# Fitting a minibinder to a plant repeat protein

How do you cover an oily patch of protein when charged side chains lie right beside it? Burying nonpolar surface can pay well, but a charge stripped of water usually needs a partner. That is the problem posed by this mostly helical site on the pentacotripeptide-repeat region of a PRORP domain-containing protein from seed plants.

The target sequence, which may be one domain of the protein: MEFYTTLVQGAMIGYTPDGMEIAQDTLQKMTARGWFLNPRIGSELLTAASGETFGGFTTANYIWDTLQSRGIVPMSSAVEAYYKGLKERDIPENDPRLSQVTRVVNNLQRRFASGRPM

The starting minibinder, 91 residues long: SKLKKLRKKLSKKTGKKILKKIDKKEKKLNLSKEDIEAFEEKKKDIEKAINAGVPKEVIKKLIEYLAETFPNIKELEELKKEVFEEIEKDA

Modelled complex:
């Protein structure tokens, strides 16, 4: 578990094509083995992958889809990072993925609107 | 912070030396078939990471976890120390 999460995080540093490919392949292996079920680790990986500015955003989307399929709710900061990264890619406003993520963001904002924690 | 000064990539020459050291230690160890397969998989993952230019501090941590995964293999602690010294020299 820690070996592979460290590998995924390290492979994403610099957002190189080779590094992102390693991250994607490793995540698929982790998912097949059921190791990708911790909301904290999933949130850290989602946040890191959401920083990709070039390329297809495929690693971030994969992490998101995996968390959703497993019923894992990421931390709000990770959801917001993913939402921001997704919006920067000029996706149509009616896109099903963007609509889904927007609903999650709105639900989280309503639950935590009274607090000042950043 | 101190992390900003780290070299971003481990050289391919140093990476090959590290992999050769790991391979030598594996041959000297009497591992079960299941342990050999798990060990080889992680070794290949480290090789891919080195070839892709993953930062050396990450490679260090991966080797640390490899040694922790096989704690009954005393020789891996010695290999870990040797590899860490090699990585520090390449910086």
């Amino acid at each position: 578990m820690e070996f592979y999460t460290t590998l995924v995080q390290g492979a994403m540093i610099g957002y190189t094509p080779d590094g992102m490919e390693i991250a994607q392949d490793t995540l698929q292996k982790m998912t097949a083995r059921g190791w990708f079920l911790n909301p904290r680790i999933g949130s850290e990986l989602l946040t890191a992958a959401s920083g990709e500015t070039f390329g297809g955003f495929t690693t971030a989307n994969y992490i998101w889809d995996t968390l959703q399929s497993r019923g894992i709710v990421p931390m709000s900061s990770a959801v917001e990072a993913y939402y921001k990264g997704l919006k920067e890619r000029d996706i149509p406003e009616n896109d099903p993925r963007l609509s889904q993520v927007t609903r999650v963001v709105n639900n989280l904002q309503r639950r935590f609107a009274s607090g000042r924690p950043m | 912070s101190k992390l900003k000064k780290l070299r971003k990539k481990l050289s391919k020459k140093t990476g090959k030396k590290i992999l050769k050291k790991i391979d030598k230690k594996e041959k000297k160890l009497n591992l079960s078939k299941e342990d050999i397969e798990a060990f080889e998989e992680k070794k290949k993952d480290i090789e891919k990471a080195i070839n892709a230019g993953v930062p050396k501090e990450v490679i260090k941590k991966l080797i640390e976890y490899l040694a922790e995964t096989f704690p009954n293999i005393k020789e891996l602690e010695e290999l870990k120390k040797e590899v860490f010294e090699e990585i520090e020299k390449d910086a």

All structures and binding effects here are computed, and only experiments could confirm them.

The binder meets the site with its third helix, its fourth helix and the loop between them. The target's Phe3 lies against the binder's Lys42, Asp45, Ile46, Leu62 and Tyr65. Nearby, the binder's Glu41 forms salt bridges with target Lys29 and Arg33, while its loop reaches target Gly10, Ala11 and Ile13. Each variant is made from the current lead, the best design so far, and compared with it. Edits are always to the binder.

1. Carrying Lys42 to Leu, Pro55 to Ser and Leu62 to Met, the binder is predicted to bind worse than the starting design. Leu42, on the third helix, still rests on target Phe3 and Tyr4. In the loop, however, Ser55 gives up proline's contact with target Ile13, and on the fourth helix both Met62 and Tyr65 lose touch with target Thr6. Thinner packing is a plausible cause.

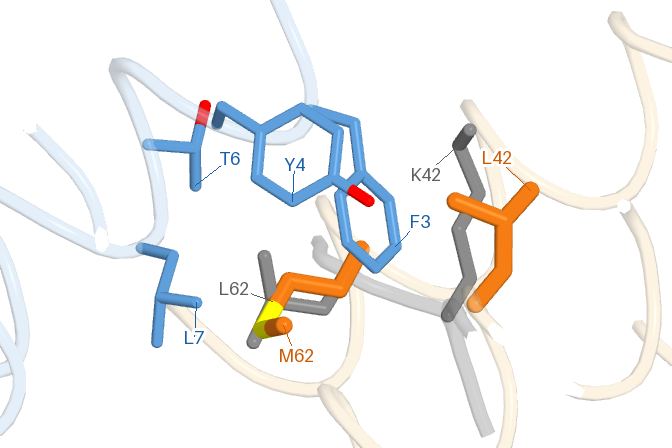
Leu62 to Met and Lys42 to Leu beside target Phe3, Tyr4, Thr6 and Leu7, with old side chains gray, new ones orange and target residues blue. Only one of the repeated predictions is pictured each time, with dashes for its possible hydrogen bonds; only those that persist from model to model count as bonds in the text.

2. Per the model, the combination of Glu41 to Thr, Lys42 to Glu and Lys48 to Tyr probably impairs recognition of the target. Short, neutral Thr41 cannot keep the salt bridges to target Lys29 and Arg33, and Glu42 holds target Phe3 but loses Tyr4. Further along the third helix, Tyr48 gains packing on target Ile22 and a hydrogen bond to Asp25, apparently too little to compensate.

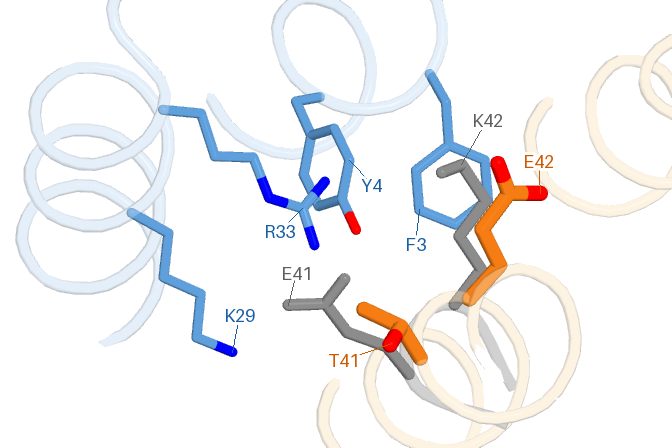
Glu41 to Thr and Lys42 to Glu, with target Phe3, Tyr4, Lys29 and Arg33.

3. Swap in Val for Ala49 and Gly for both Ala52 and Val54, and the binder ends up far weaker in prediction. No reliable complex emerges, so there are no new contacts to inspect. Previously, Ala49 grazed target Leu7 and Ile22, Ala52 lay against target Asp18, and Val54 covered target Gly10 and Ala11. The glycines may remove packing and loosen the backbone where helix becomes loop.

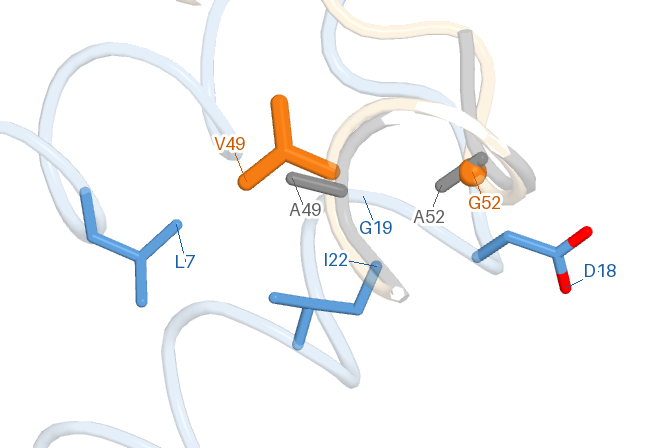
Ala52 to Gly and Ala49 to Val, with target Leu7, Asp18, Gly19 and Ile22.

4. After Val54 to Leu and Leu62 to Ile, the predicted affinity is higher. Leu54 touches target Ala11 but no longer Gly10, and Ile62 inherits leucine's contacts with target Phe3, Thr6 and Leu7. The binder's Glu68 also stops sitting close to the like-charged target Glu2. Less repulsion or a snugger nonpolar fit could be responsible, though the contacts do not settle it. Both edits carry forward into the current lead.

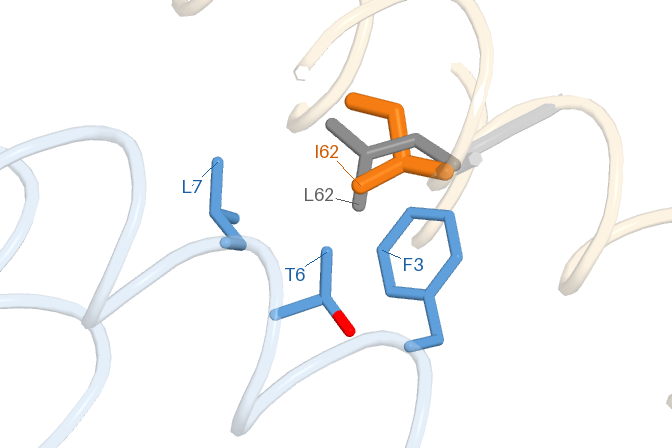
Leu62 to Ile, with target Phe3, Thr6 and Leu7.

5. With Glu41 to Trp and Lys42 to Ile, the model suggests the binder may well bind far less avidly. Its placement on the target becomes uncertain. In the current lead, Glu41 hydrogen-bonds to target Tyr4 as well as pairing with Lys29 and Arg33. A bulky, neutral ring cannot replace that charge, and branched Ile42 may fit target Phe3 and Tyr4 less well than flexible lysine.

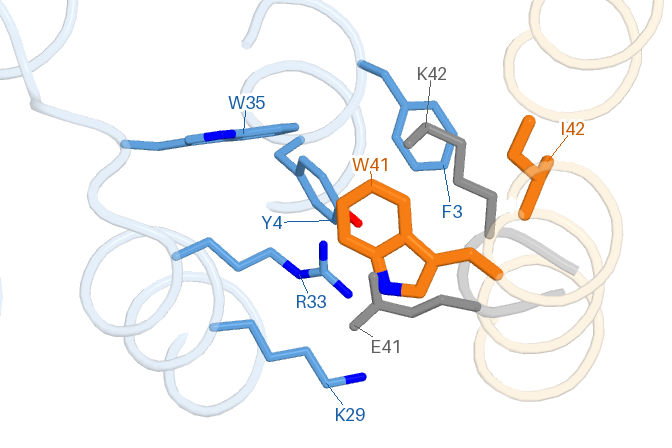
Glu41 to Trp and Lys42 to Ile, with target Phe3, Tyr4, Lys29, Arg33 and Trp35.

6. Carrying Lys42 to Leu and Tyr65 to Trp, the binder is expected to bind worse than the current lead. Both new side chains keep their predecessors' partners, and Trp65 even adds a hydrogen bond to target Thr6. The visible loss is the hydrogen bond from the binder's Glu41 to target Tyr4. Leu42 has now appeared in two weaker predictions, though never alone.

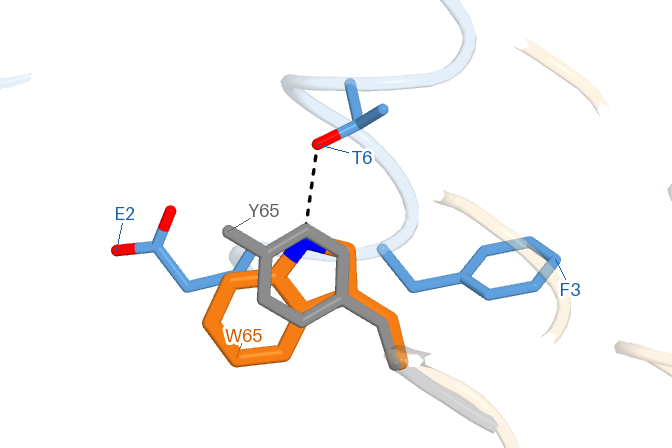
Tyr65 to Trp, with target Glu2, Phe3 and Thr6.

7. Per the model, changing Glu41 to Gly, Ala49 to Leu and Leu66 to Ala probably impairs recognition severely. No dependable binding arrangement is found. Glycine removes the acid that engaged target Tyr4, Lys29 and Arg33, and Ala66 shortens a fourth-helix side chain that rested on target Phe3. Leu49 might also crowd target Leu7 and Ile22. Any of these could contribute.

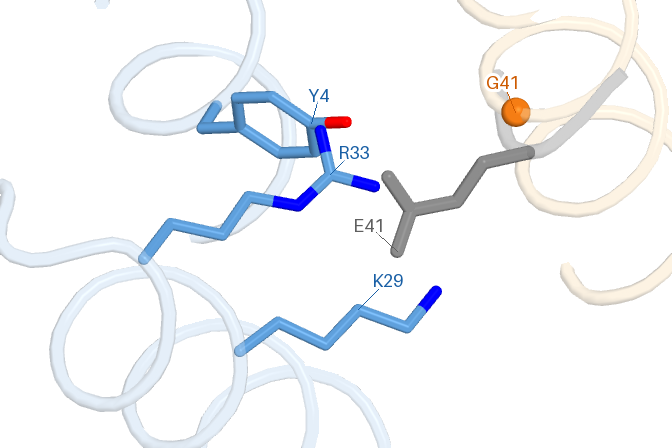
Glu41 to Gly, with target Tyr4, Lys29 and Arg33.

8. Swap in Gln for Lys48 and Leu for Ile62, and the binder is predicted to end up binding much like the current lead, which stays in place. Gln48 only brushes target Ile22, as lysine did, and Leu62 covers the same target Phe3, Thr6 and Leu7. Position 62 seems to accept either isomer, hinting that Leu54 mattered more in variant 4.

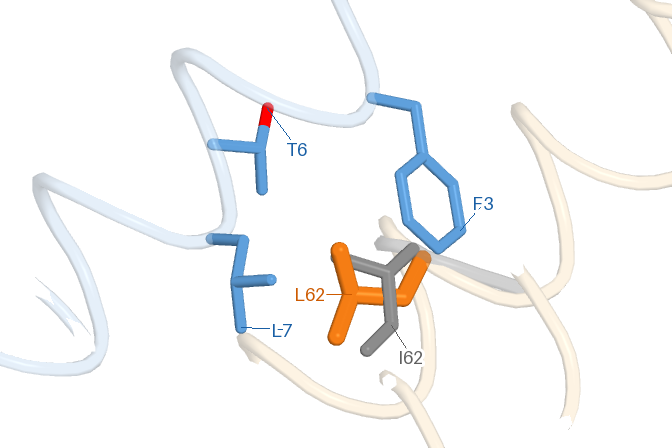
Ile62 to Leu, with target Phe3, Thr6 and Leu7.

9. After Lys48 to Arg, Pro55 to Arg and Tyr65 to Asp, the computed affinity is higher. Where lysine hardly reached the target, Arg48 lies along target Ile22 and forms salt bridges with Glu21 and Asp25. Arginine suits such a spot, with a nonpolar stem and a broad, positive tip. Arg55 keeps the contact with target Ile13, while Asp65 stays against target Glu2 and Phe3 and hydrogen-bonds to Thr6. The new salt bridges are an appealing explanation, but no edit is tested alone. All three join the current lead.

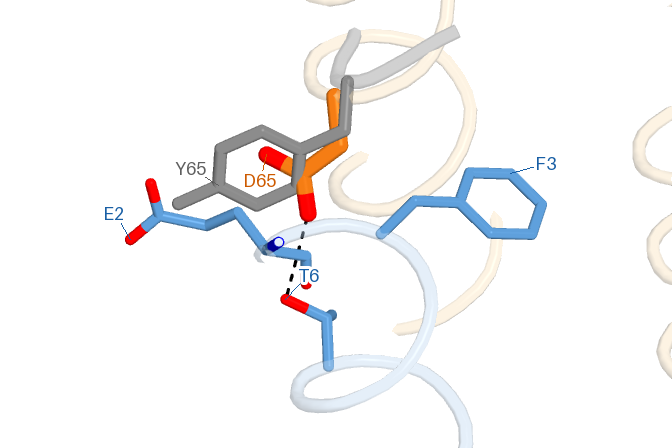
Tyr65 to Asp, with target Glu2, Phe3 and Thr6.

10. With Glu41 to Lys and Leu54 to Ile, the binder may well bind far less avidly, according to the model. Ile54 touches target Ala11 just as leucine did. Lys41, however, loses the links to target Tyr4 and Lys29 and puts a positive charge near target Arg33. Turning attraction into repulsion is the likelier cause.

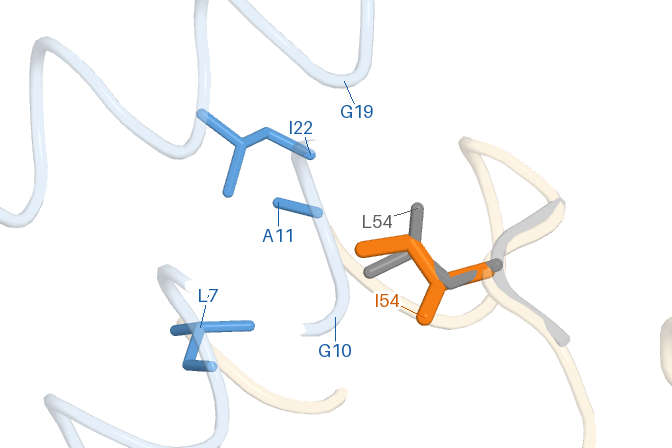
Leu54 to Ile, with target Leu7, Gly10, Ala11, Gly19 and Ile22.

11. Carrying Lys42 to His, Arg48 to Met and Arg55 to His, the binder is predicted to bind far worse than the current lead. The histidines preserve the old packing. Met48 still lies on target Ile22 but has no charge for Glu21 and Asp25, and the binder's Glu41 lets go of target Tyr4 and Lys29. Packing alone seems unable to make up for these polar contacts.

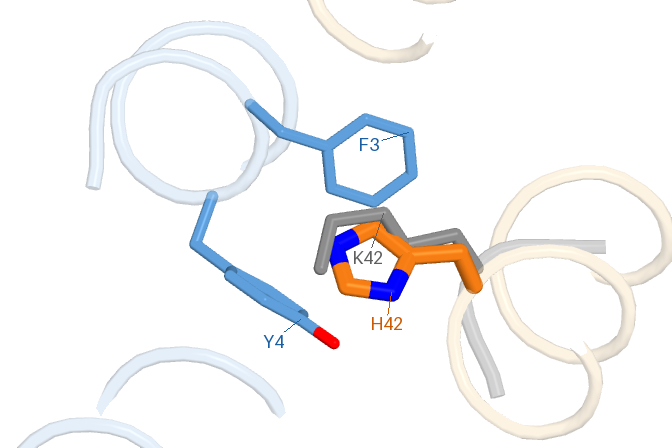
Lys42 to His, with target Phe3 and Tyr4.

12. Per the model, Lys33 to Glu together with Asp65 to Phe probably leaves recognition intact. The binder's position 33, on the third helix, makes no lasting target contact with either charge. Phe65 trades the hydrogen bond to target Thr6 for packing against it, and still touches Glu2 and Phe3. That hydrogen bond therefore looks replaceable. The current lead is retained.

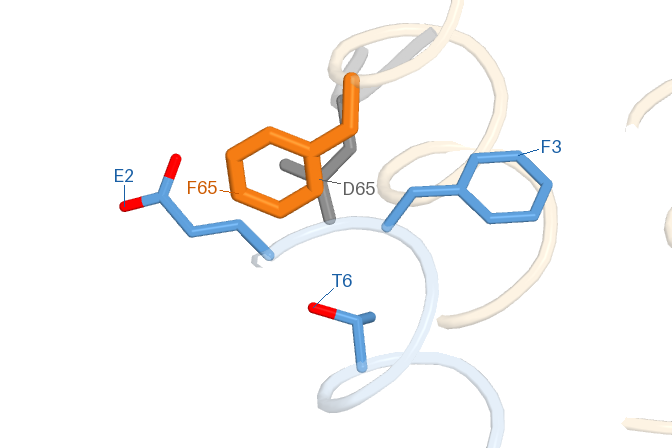
Asp65 to Phe, with target Glu2, Phe3 and Thr6.

13. Swap in Pro for Lys42, Glu for Asp65 and Pro for Leu66, and the predicted result is a far weaker binder. Pro42 loses target Tyr4, Pro66 only skims target Phe3, and Glu65 approaches the like-charged target Glu2 while hydrogen-bonding to the Phe3 backbone. Unedited residues suffer too: Glu41 loses target Lys29, and Asp45 its hydrogen bond to target Tyr4. Proline lacks the backbone hydrogen that helices rely on, so both interface helices may be distorted.

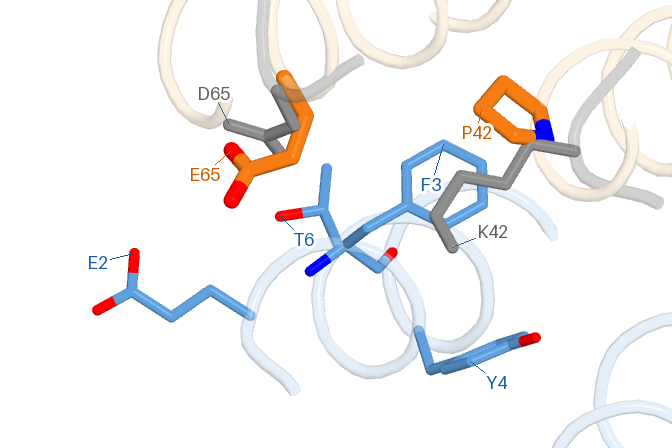
Asp65 to Glu and Lys42 to Pro, with target Glu2, Phe3, Tyr4 and Thr6.

14. After Lys42 to Thr, Ile46 to Val and Asp65 to Glu, the modelled affinity is lower. The smaller Thr42 and Val46 still touch target Phe3, but position 42 no longer reaches target Tyr4. The binder's Glu41 also loses Tyr4, and its Leu66 leaves Phe3. Glu65 keeps the hydrogen bond to target Thr6 yet again nears Glu2. Looser packing and repulsion could both play a part.

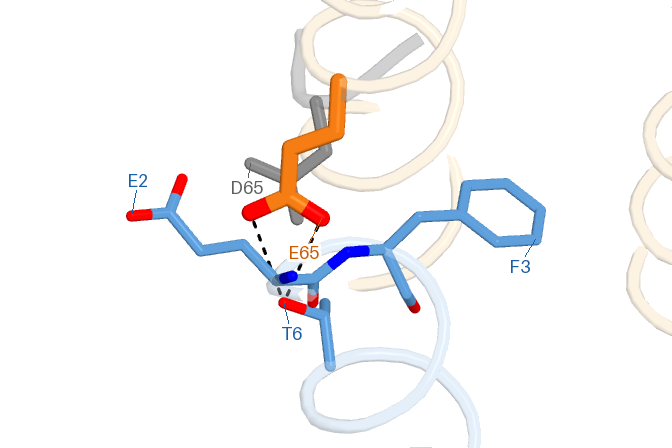
Asp65 to Glu, with target Glu2, Phe3 and Thr6.

15. With Ala52 to Ser and Ile62 to Ala, the prediction is that the binder may well bind far less avidly. The model cannot place it with confidence. Ala52 had only glancing contact with target Asp18 and Ile22, whereas Ile62 spanned target Phe3, Thr6 and Leu7. A hollow left by alanine at that central position is the more natural suspect.

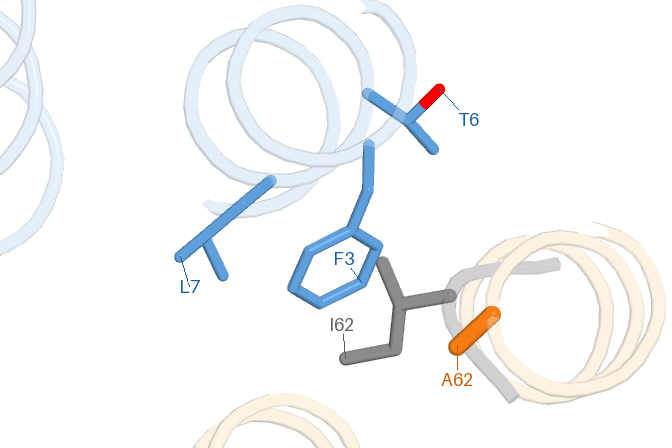
Ile62 to Ala, with target Phe3, Thr6 and Leu7.

16. Carrying Glu41 to Lys and Leu54 to Phe, the binder is expected to bind far worse than the current lead. Phe54 spreads beyond target Ala11 to Leu7, Gly10 and Ile22, but Lys41 makes no sustained target contact. As in variant 10, the lost salt bridges probably dominate, leaving the merit of Phe54 unknown.

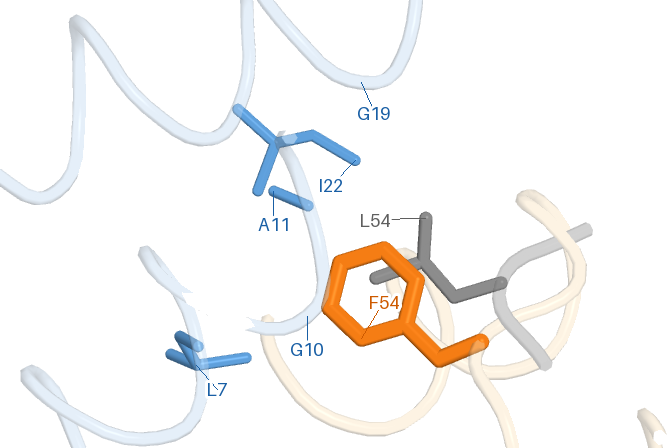
Leu54 to Phe, with target Leu7, Gly10, Ala11, Gly19 and Ile22.

17. Per the model, the set of Leu54 to Ile, Ile62 to Leu and Asp65 to Tyr probably impairs recognition. Ile54 and Leu62 keep the same partners, and Tyr65 packs against target Thr6 without the hydrogen bond. Elsewhere, the binder's Glu41 packs less closely with target Lys29, and its Leu66 slips off target Phe3. Similar edits at 62 and 65 were tolerated earlier, so Ile54 or the combination may be responsible; the contacts offer no clear answer.

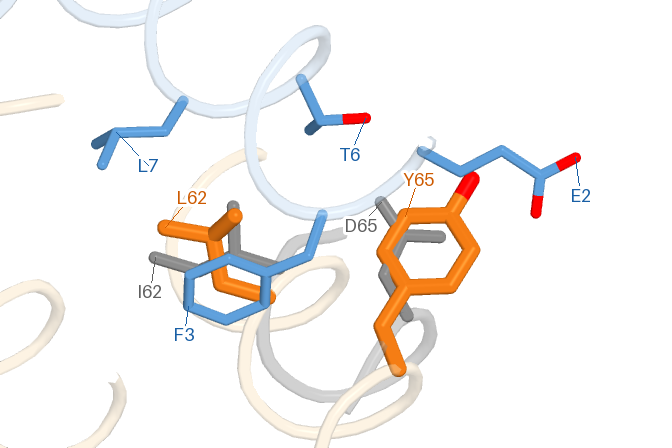
Asp65 to Tyr and Ile62 to Leu, with target Glu2, Phe3, Thr6 and Leu7.

18. Swap in Val for Lys42 and Trp for Arg48, and the binder ends up far weaker by the model's estimate, with no trustworthy position on the target. Tryptophan cannot reproduce arginine's salt bridges to target Glu21 and Asp25, and short, branched valine may cover target Phe3 and Tyr4 poorly.

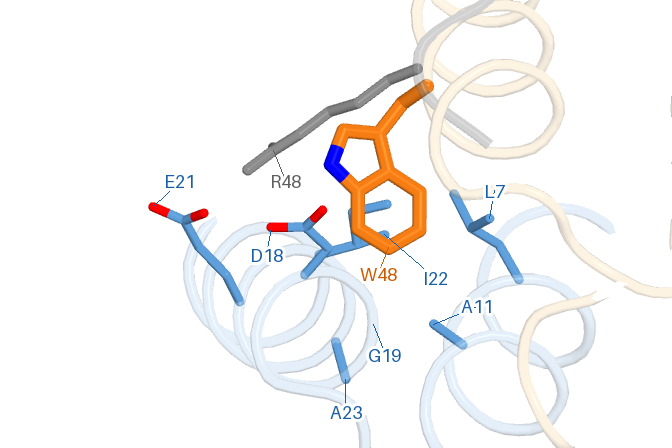
Arg48 to Trp, with the variant laid onto the earlier design's pose beside target Leu7, Ala11, Asp18, Gly19, Glu21, Ile22 and Ala23.

The best design overall is variant 9, which carries Lys48 to Arg, Val54 to Leu, Pro55 to Arg, Leu62 to Ile and Tyr65 to Asp. It is predicted to bind far better than the starting design, with a confidently modelled interface.

Its sequence: SKLKKLRKKLSKKTGKKILKKIDKKEKKLNLSKEDIEAFEEKKKDIERAINAGLRKEVIKKIIEDLAETFPNIKELEELKKEVFEEIEKDA

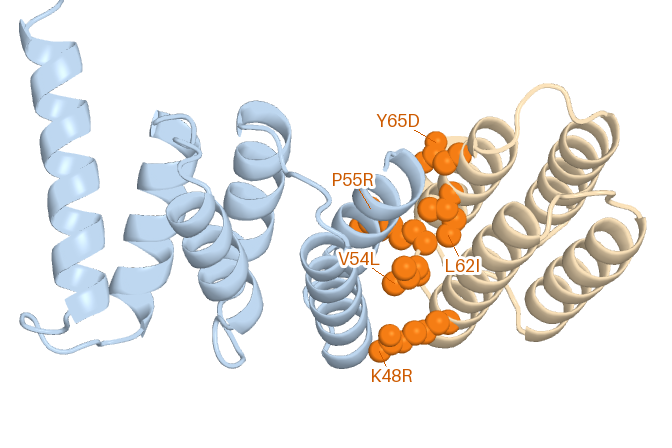
The whole final complex, with the target pale blue, the binder pale orange and side chains that differ from the start as orange spheres.

For this target, the predictions favor a nonpolar center flanked by matched charges. In the center, the binder's Ile or Leu at 62, supported by Ile46 and Leu66, covers target Phe3. The long Lys42 lies across target Phe3 and Tyr4, and every variant replacing it fared worse, though always with other edits. On one flank, the acidic Glu41 and Asp45 meet target Tyr4 and Lys29, with Glu41 also reaching Arg33. On the other, Arg48 pairs with target Glu21 and Asp25.

In the binder's loop, the predictions favor Leu54 against target Ala11 and a side chain at 55 that reaches target Ile13. Position 65 is more forgiving, accepting Asp or Phe. The changes they argue against are removing or reversing the charge at 41, replacing Arg48 with a nonpolar residue, shrinking the side chains around target Phe3, bringing glutamate close to target Glu2, and putting proline or glycine into the interface helices.